Client: The target is an AAA-ATPase-like domain-containing protein from Bacillota, possibly just one domain of it. The site is a mostly helical surface, and the binder is a nanobody.

Target sequence: MLAEFFDITKDSREIFKDTAVMHTSTADDINRYPTIFLTFADAKGSKENIIYQIKSQLMTAYDTYAHVYEELRTFERVKLERISTGLMEEENVSLDKLTNAISFLMLKCHQYYGKKVMLFIDE

Starting nanobody: EVQLVESGGGLVQAGGSLRLSCAASGSISSAYAMGWYRQAPGKQRVVVASIFKSGTTVYSNSVKGRFTISRDNAKNTVYLQMNSLKPEDTAVYYCWLALRLTNQYWGQGTQVTVSS

The predicted pose of the binder on its target:
């Protein structure tokens, strides 16, 4: 719910129209920020399942924000393609590779929108 | 829906070559990535080679220098040239296509068996 309020890719005004936040100065921030939401709520507690859930959610985020990485320098395109290969394979990737995937998308979103990226992590 | 049909698998002696083909039922020119995965008995399916819309190729370390992926957009076909084959290359090889990261299609697989 909170991530959906800030998410620049959504239109949340109808969802929040009768909420207290719309009577505060925070109302001006509705749908103004690039936003990445990661959740472990459905994870069954294994490291492998947690990694799988993060990987799946990152693939969705990359597709949602594909427009922010349309113009890349050559070394960035190679990095994106290696990240994409890792996210799409069935084998679990290392946590370091997931961290790199998050950081790359946040950087490209920041450069595209000129704003800090909101990262929400929900247990 | 995109359907993928692999061909070219079979039995080959170590050091030999095979060329796998994957025909797609629709245009592949807009696909984000295409490639080949393989699954050896009792193991997880792993990436072998990928080719992106940009033309960039990525290979697993175990096949670098021996395998070459290519695509022919006019024929809606992706190829895997496999040279210097080894017994550890024995697996079912799956053609794979991603329109987007979350929109992927798989072939039914073709068996490659490399005898010593």
């Amino acid at each position: 719910m909170l991530a959906e309020f800030f998410d620049i890719t959504k239109d949340s005004r109808e969802i929040f129209k009768d909420t207290a936040v719309m009577h505060t100065s925070t109302a001006d921030d509705i749908n103004r920020y690039p936003t990445i939401f990661l959740t472990f709520a459905d994870a069954k507690g294994s490291k492998e399942n947690i990694i799988y859930q993060i990987k799946s959610q990152l693939m969705t985020a990359y597709d949602t924000y594909a427009h922010v990485y349309e113009e890349l320098r050559t070394f960035e395109r190679v990095k994106l393609e290696r990240i994409s290969t890792g996210l799409m394979e069935e084998e679990n990737v290392s946590l370091d590779k997931l961290t790199n995937a998050i950081s790359f998308l946040m950087l490209k979103c920041h450069q595209y929108y000129g704003k800090k990226v909101m990262l929400f992590i929900d247990e | 829906e995109v359907q993928l049909v692999e061909s070219g698998g079979g039995l080959v002696q170590a050091g030999g070559s095979l060329r796998l083909s994957c025909a797609a039922s629709g245009s592949i020119s807009s696909a984000y990535a295409m490639g080949w995965y393989r699954q050896a008995p009792g193991k997880q399916r792993v990436v072998v080679a990928s080719i992106f819309k940009s033309g960039t190729t990525v290979y697993s370390n175990s096949v670098k220098g021996r395998f070459t992926i290519s695509r022919d957009n006019a024929k809606n076909t992706v190829y895997l040239q496999m040279n210097s084959l080894k017994p550890e290359d024995t697996a079912v090889y799956y053609c794979w296509l991603a329109l987007r990261l979350t929109n992927q299609y798989w072939g039914q697989g073709t068996q490659v068996t490399v005898s010593s």

Consultant: Nothing here has been measured: the structures and all effects on binding are computed. Numbering runs sequentially along each chain, without an antibody scheme. Replacements are always in the binder, and each design is compared with the working design, the best so far.

Client: What does F52I+R100P do?

Consultant: In CDR2, F52 rests on the target's E81 and S84; in CDR3, R100 lies against its D63. The predicted effect is negative, and no reliable pose emerges. Losing the flat ring or constraining the loop with proline could be responsible.

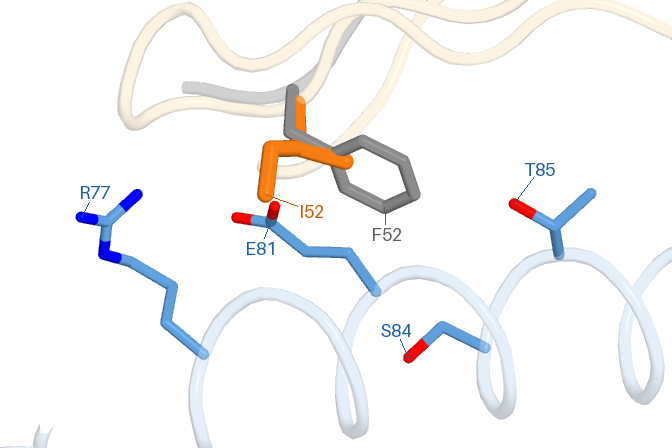
F52I overlaid on the earlier pose near target E81 and S84, with the old side chain gray, the new one orange and target residues blue. Throughout, dashed lines are the polar contacts of just the one model drawn; the description keeps to bonds found in a majority of the models.

Client: And Y32E+L101H?

Consultant: Y32, in CDR1, hydrogen-bonds to target S84. L101, in CDR3, nestles among target M59, Y62, D63, S84 and M88, its backbone bonding to D63. Computed binding goes down, with no dependable placement. Polar groups may suit this largely greasy patch poorly.

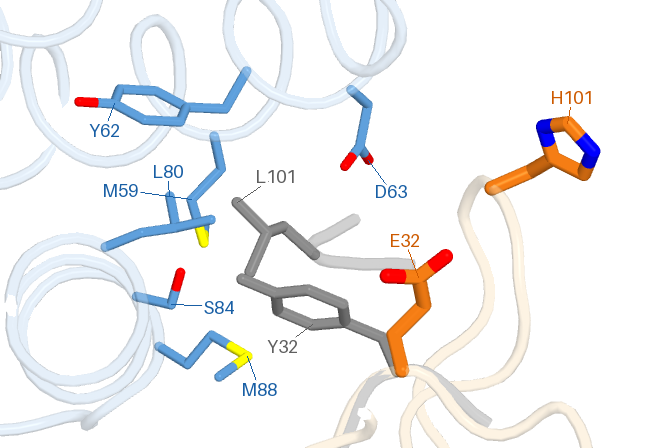
Y32E+L101H overlaid on the earlier pose near target M59, Y62, S84 and M88.

Client: What about T102P alone?

Consultant: This CDR3 threonine touches target M59 and T60 and bonds to D63 through both backbone and side chain. The replacement is predicted to be harmful, leaving the pose uncertain. Proline has neither a backbone NH nor a hydroxyl, so it probably cannot hold D63.

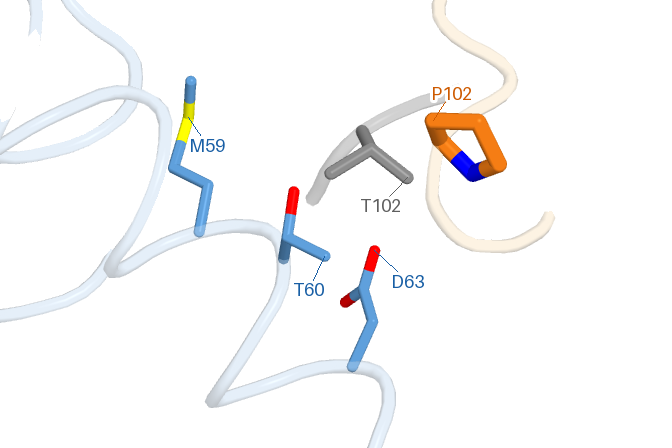
T102P overlaid on the earlier pose near target M59, T60 and D63.

Client: How does L101F+Q104S fare?

Consultant: L101 occupies the patch between target M59 and M88, while Q104, also in CDR3, only grazes those methionines. The pair is predicted to impair binding. No trustworthy pose results, and either replacement could be the cause.

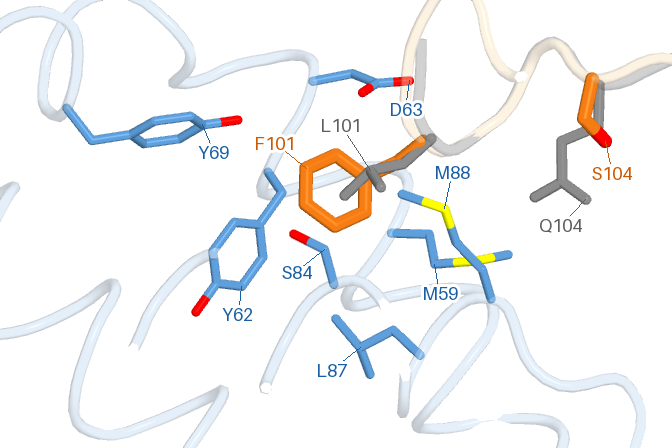
L101F+Q104S near target M59, Y62, L87 and M88.

Client: And V58T+Q104G?

Consultant: V58, in CDR2, brushes target T85, and Q104 has only its faint methionine contacts. Computed binding goes down, without a settled pose. Such light contacts hardly explain that, though glycine might loosen CDR3.

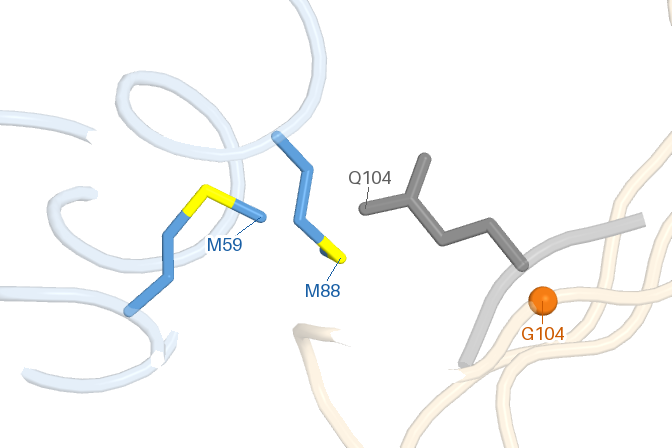
Q104G near target M59 and M88.

Client: What happens with S50I?

Consultant: S50, in CDR2, has no lasting contact with the target. The predicted effect is strongly positive, and this becomes the working design. Isoleucine only just reaches target T85, too little to explain the gain; it might support neighboring binder side chains.

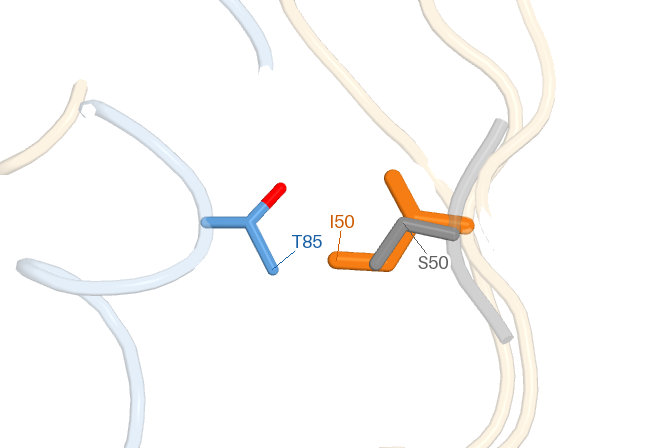
S50I beside target T85.

Client: From there, S54E+L101W?

Consultant: S54, in CDR2, hydrogen-bonds to target E81, and L101 sits in its hydrophobic patch. Computed binding goes down sharply, and no convincing pose is found. Glutamate may repel E81, or tryptophan may be too bulky for the patch.

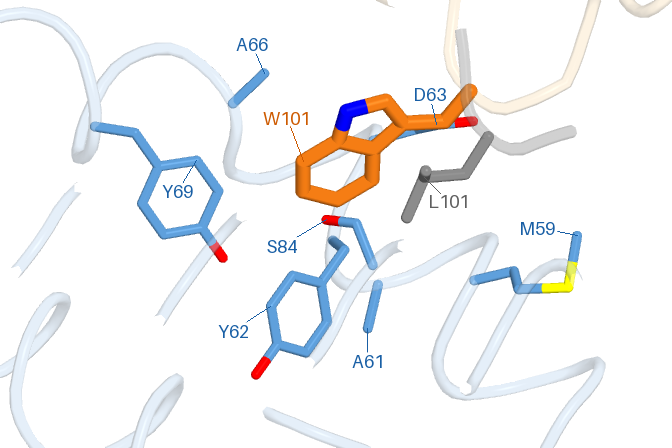
L101W overlaid on the earlier pose near target M59, Y62 and D63.

Client: What about R100N+L101F?

Consultant: R100 lies on target D63 and now bonds to its backbone; L101 contacts M59, Y62, S84 and M88. This pair is predicted to be helpful and is carried forward. N100 still touches D63, while F101 keeps leucine's contacts and reaches target L87 too. Binder Y32 also gains target M88. The ring may fill the patch better, but it also appeared in a losing design, with Q104S, so neither replacement earns sole credit.

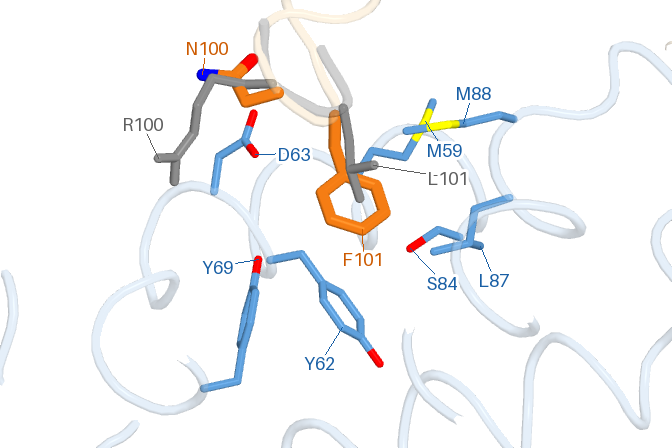
R100N+L101F near target Y62, D63, L87 and M88.

Client: And F52R+A98V?

Consultant: F52 covers target E81 and S84, and A98, in CDR3, skims M88. The predicted effect is strongly negative. R52 forms salt bridges with target E81 and E89, and V98 presses on M88. However, the binder loses its bonds from Y32 to S84, Y37 to the M88 backbone and R45 to E90. The new contacts seem to come at the price of shifting the interface.

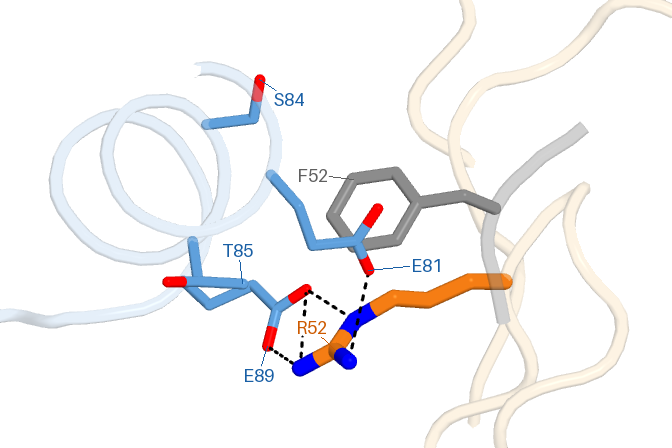
F52R near target E81, S84 and E89.

Client: How about F52K+N100K?

Consultant: F52 lies on target E81 and S84, and N100 on D63. These replacements are predicted to impair binding severely, with no credible pose. Nearby acids evidently do not guarantee a home for lysine, and the lost ring may matter more than charge.

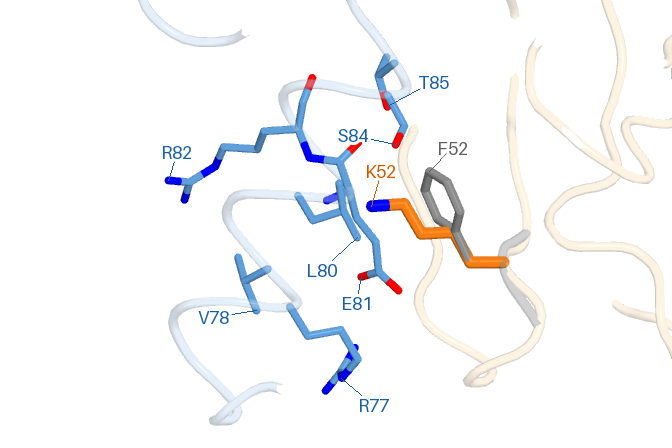
F52K overlaid on the earlier pose near target R77, E81 and S84.

Client: And Y32S+F101Y?

Consultant: Y32 bonds to target S84 and leans on M88, while F101 fills the patch reaching L87. Computed binding goes down steeply, and the placement becomes unreliable. Serine may be too short to reach, or tyrosine's hydroxyl may be unwelcome in the patch.

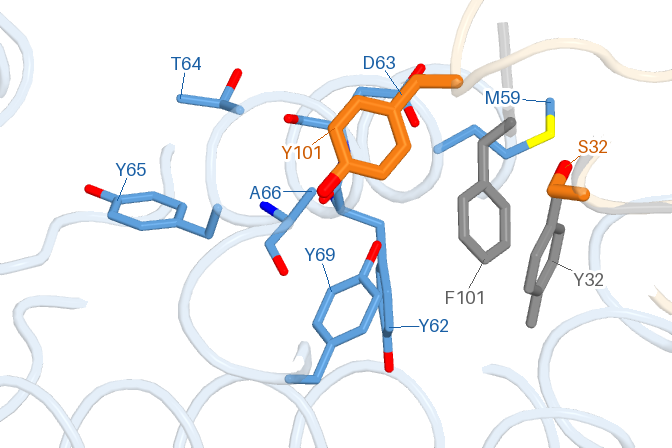
Y32S+F101Y overlaid on the earlier pose near target M59, Y62 and Y69.

Client: What does I50S+S54W do?

Consultant: I50 grazes target T85, and S54 now bonds to both R77 and E81. The pair is predicted to improve binding and becomes the working design. W54 spreads over target R77, L80 and E81, still bonding to E81, and the restored S50 bonds to E89. The binder gives up its links from R45 to E90 and T56 to R77. The broad indole plausibly covers more of the helix, although its contribution is not isolated.

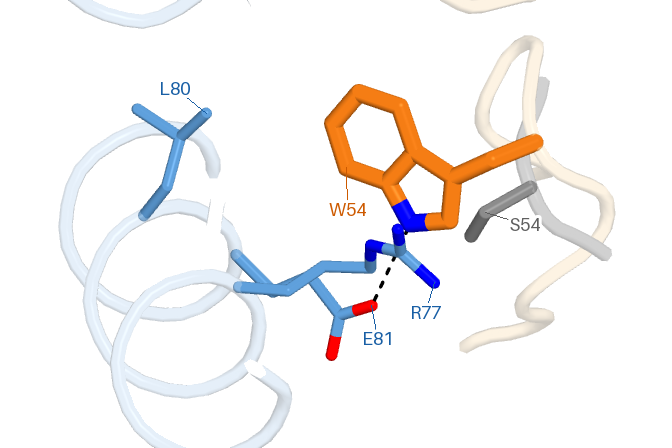
S54W against target R77, L80 and E81.

Client: Then F52L+F101H?

Consultant: The binder's F52 rests on target E81 and S84, and its F101 in the methionine-lined patch. The pair is predicted to be very harmful, and no firm pose remains. Leucine may cover too little, and histidine may be too polar.

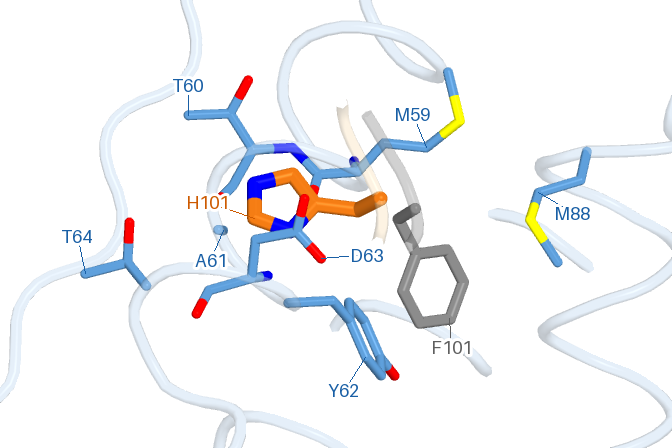
F101H overlaid on the earlier pose near target M59, Y62 and M88.

Client: What about S50R+T102Q?

Consultant: S50 bonds to target E89; T102 touches M59 and bonds to D63. The pair is predicted to be harmless but no real gain, so the working design stays. R50 makes a salt bridge with target E89 and bonds to T85, while Q102 keeps the D63 bonds and adds one to T60. Binder V47 loses E89 and F52 loses S84, so gains and losses may cancel.

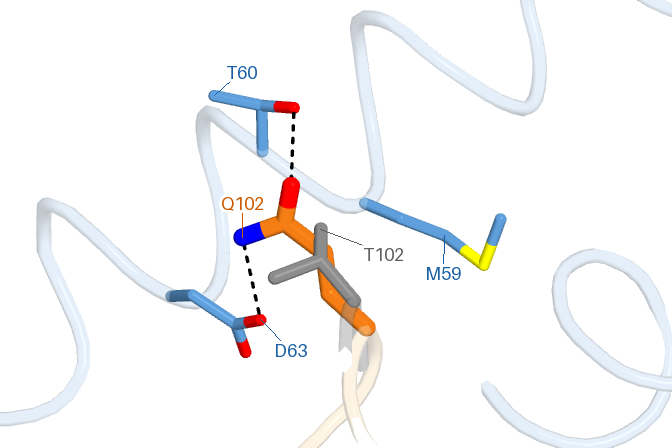
T102Q near target M59, T60 and D63.

Client: And S50A+F52L?

Consultant: S50 holds target E89, and F52 spans E81 and S84. Computed binding goes down a long way. A50 has no stable contact, L52 reaches only E81, and binder W54 loses its bond to E81. The smaller side chains probably leave CDR2 less well seated.

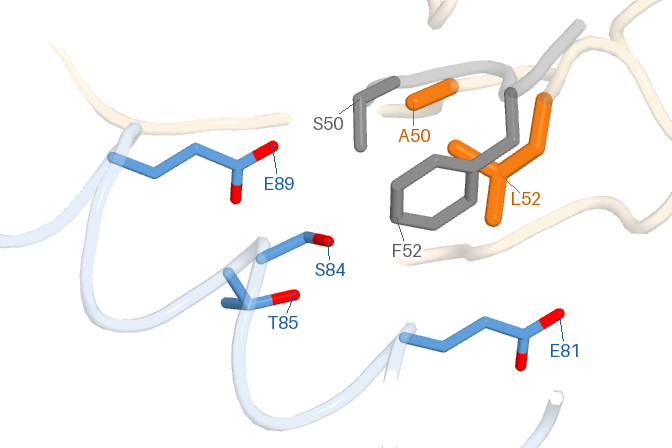
S50A+F52L near target E81, S84, T85 and E89.

Client: How does Y32F+F101M fare?

Consultant: Y32 bonds to target S84, and F101 extends to L87. The predicted effect is negative, and large. F32 touches target L80, S84 and M88 but cannot make the hydrogen bond, and M101 stays in the patch but misses L87. Either loss could matter, suggesting that greasiness alone is insufficient.

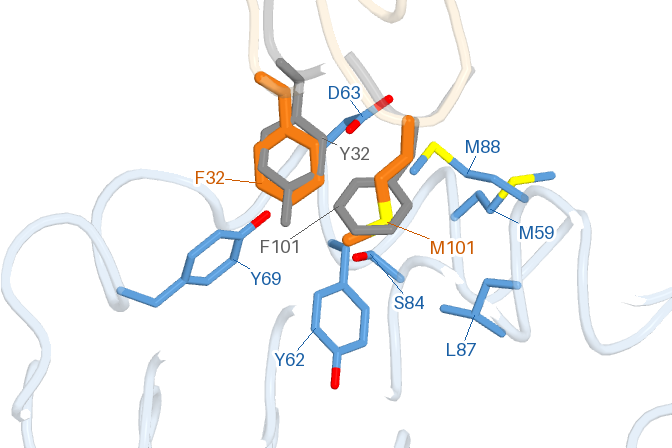
Y32F+F101M near target M59, S84, L87 and M88.

Client: What about F101K alone?

Consultant: F101 sits among target M59, Y62, S84, L87 and M88. Lysine is predicted to impair binding greatly, with no believable pose. This single replacement implicates the position directly: burying a charge there is probably costly, even with D63 nearby.

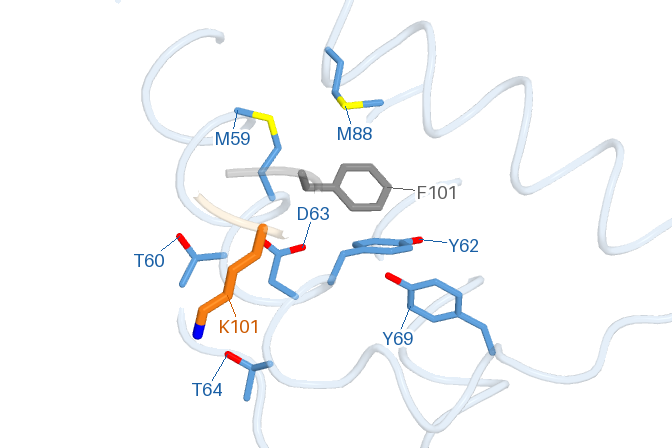
F101K overlaid on the earlier pose near target M59, Y62, D63 and M88.

Client: And N100K+Q104I?

Consultant: N100 touches target D63, and Q104 brushes M59 and M88. Computed binding goes down heavily. K100 meets D63 without forming a salt bridge, and I104 makes no steady contact. Binder Y32 loses M88 and W54 loses its E81 bond, so a CDR3 disturbance may spread across the interface.

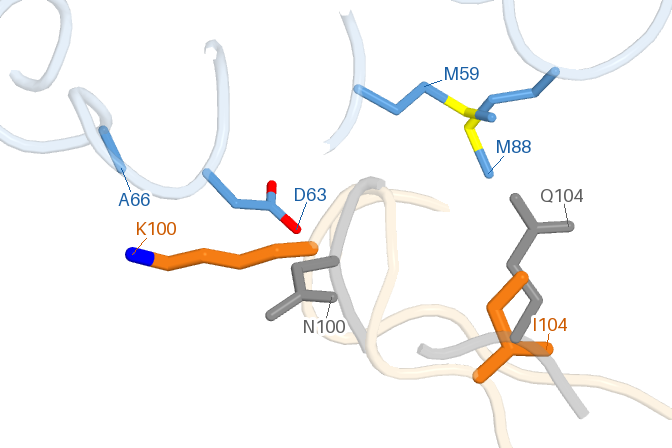
N100K+Q104I near target M59, D63 and M88.

Client: Which design is best overall?

Consultant: The one carrying S54W+R100N+L101F relative to the start, with position 50 back at serine. Its predicted binding is far better than the starting design's, and its interface is modelled with confidence.

Final nanobody: EVQLVESGGGLVQAGGSLRLSCAASGSISSAYAMGWYRQAPGKQRVVVASIFKWGTTVYSNSVKGRFTISRDNAKNTVYLQMNSLKPEDTAVYYCWLALNFTNQYWGQGTQVTVSS

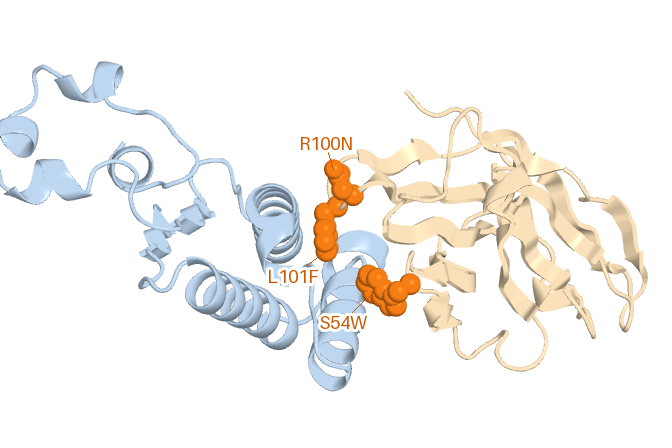
The final complex, with the target pale blue, the binder pale orange and side chains that differ from the start as orange spheres.

Client: So what does this target want from a binder?

Consultant: The predictions favor a hydrophobic ring at binder position 101, best seen with phenylalanine, against target M59, Y62, L87 and M88. Beside it, target D63 wants hydrogen bonds from the backbone at 101 and 102 and from a polar side chain at 102, threonine or perhaps glutamine. Asparagine serves at 100.

Along the target's other helix, they favor binder aromatics: Y32 bonding to S84, F52 over E81 and S84, and W54 across R77, L80 and E81. Binder T56 adds a bond to E81, and W96 rests on M88. Position 50 is more permissive, with serine, isoleucine and arginine each workable in some setting.

They argue against proline at 102 and lysine at 101. With less certainty, since these came in pairs, avoid replacing Y32, F52 or Q104, putting polar rings or tryptophan at 101, or placing glutamate at 54 or lysine at 100. Adding positive charge to meet the target's acids brings no predicted gain in these designs.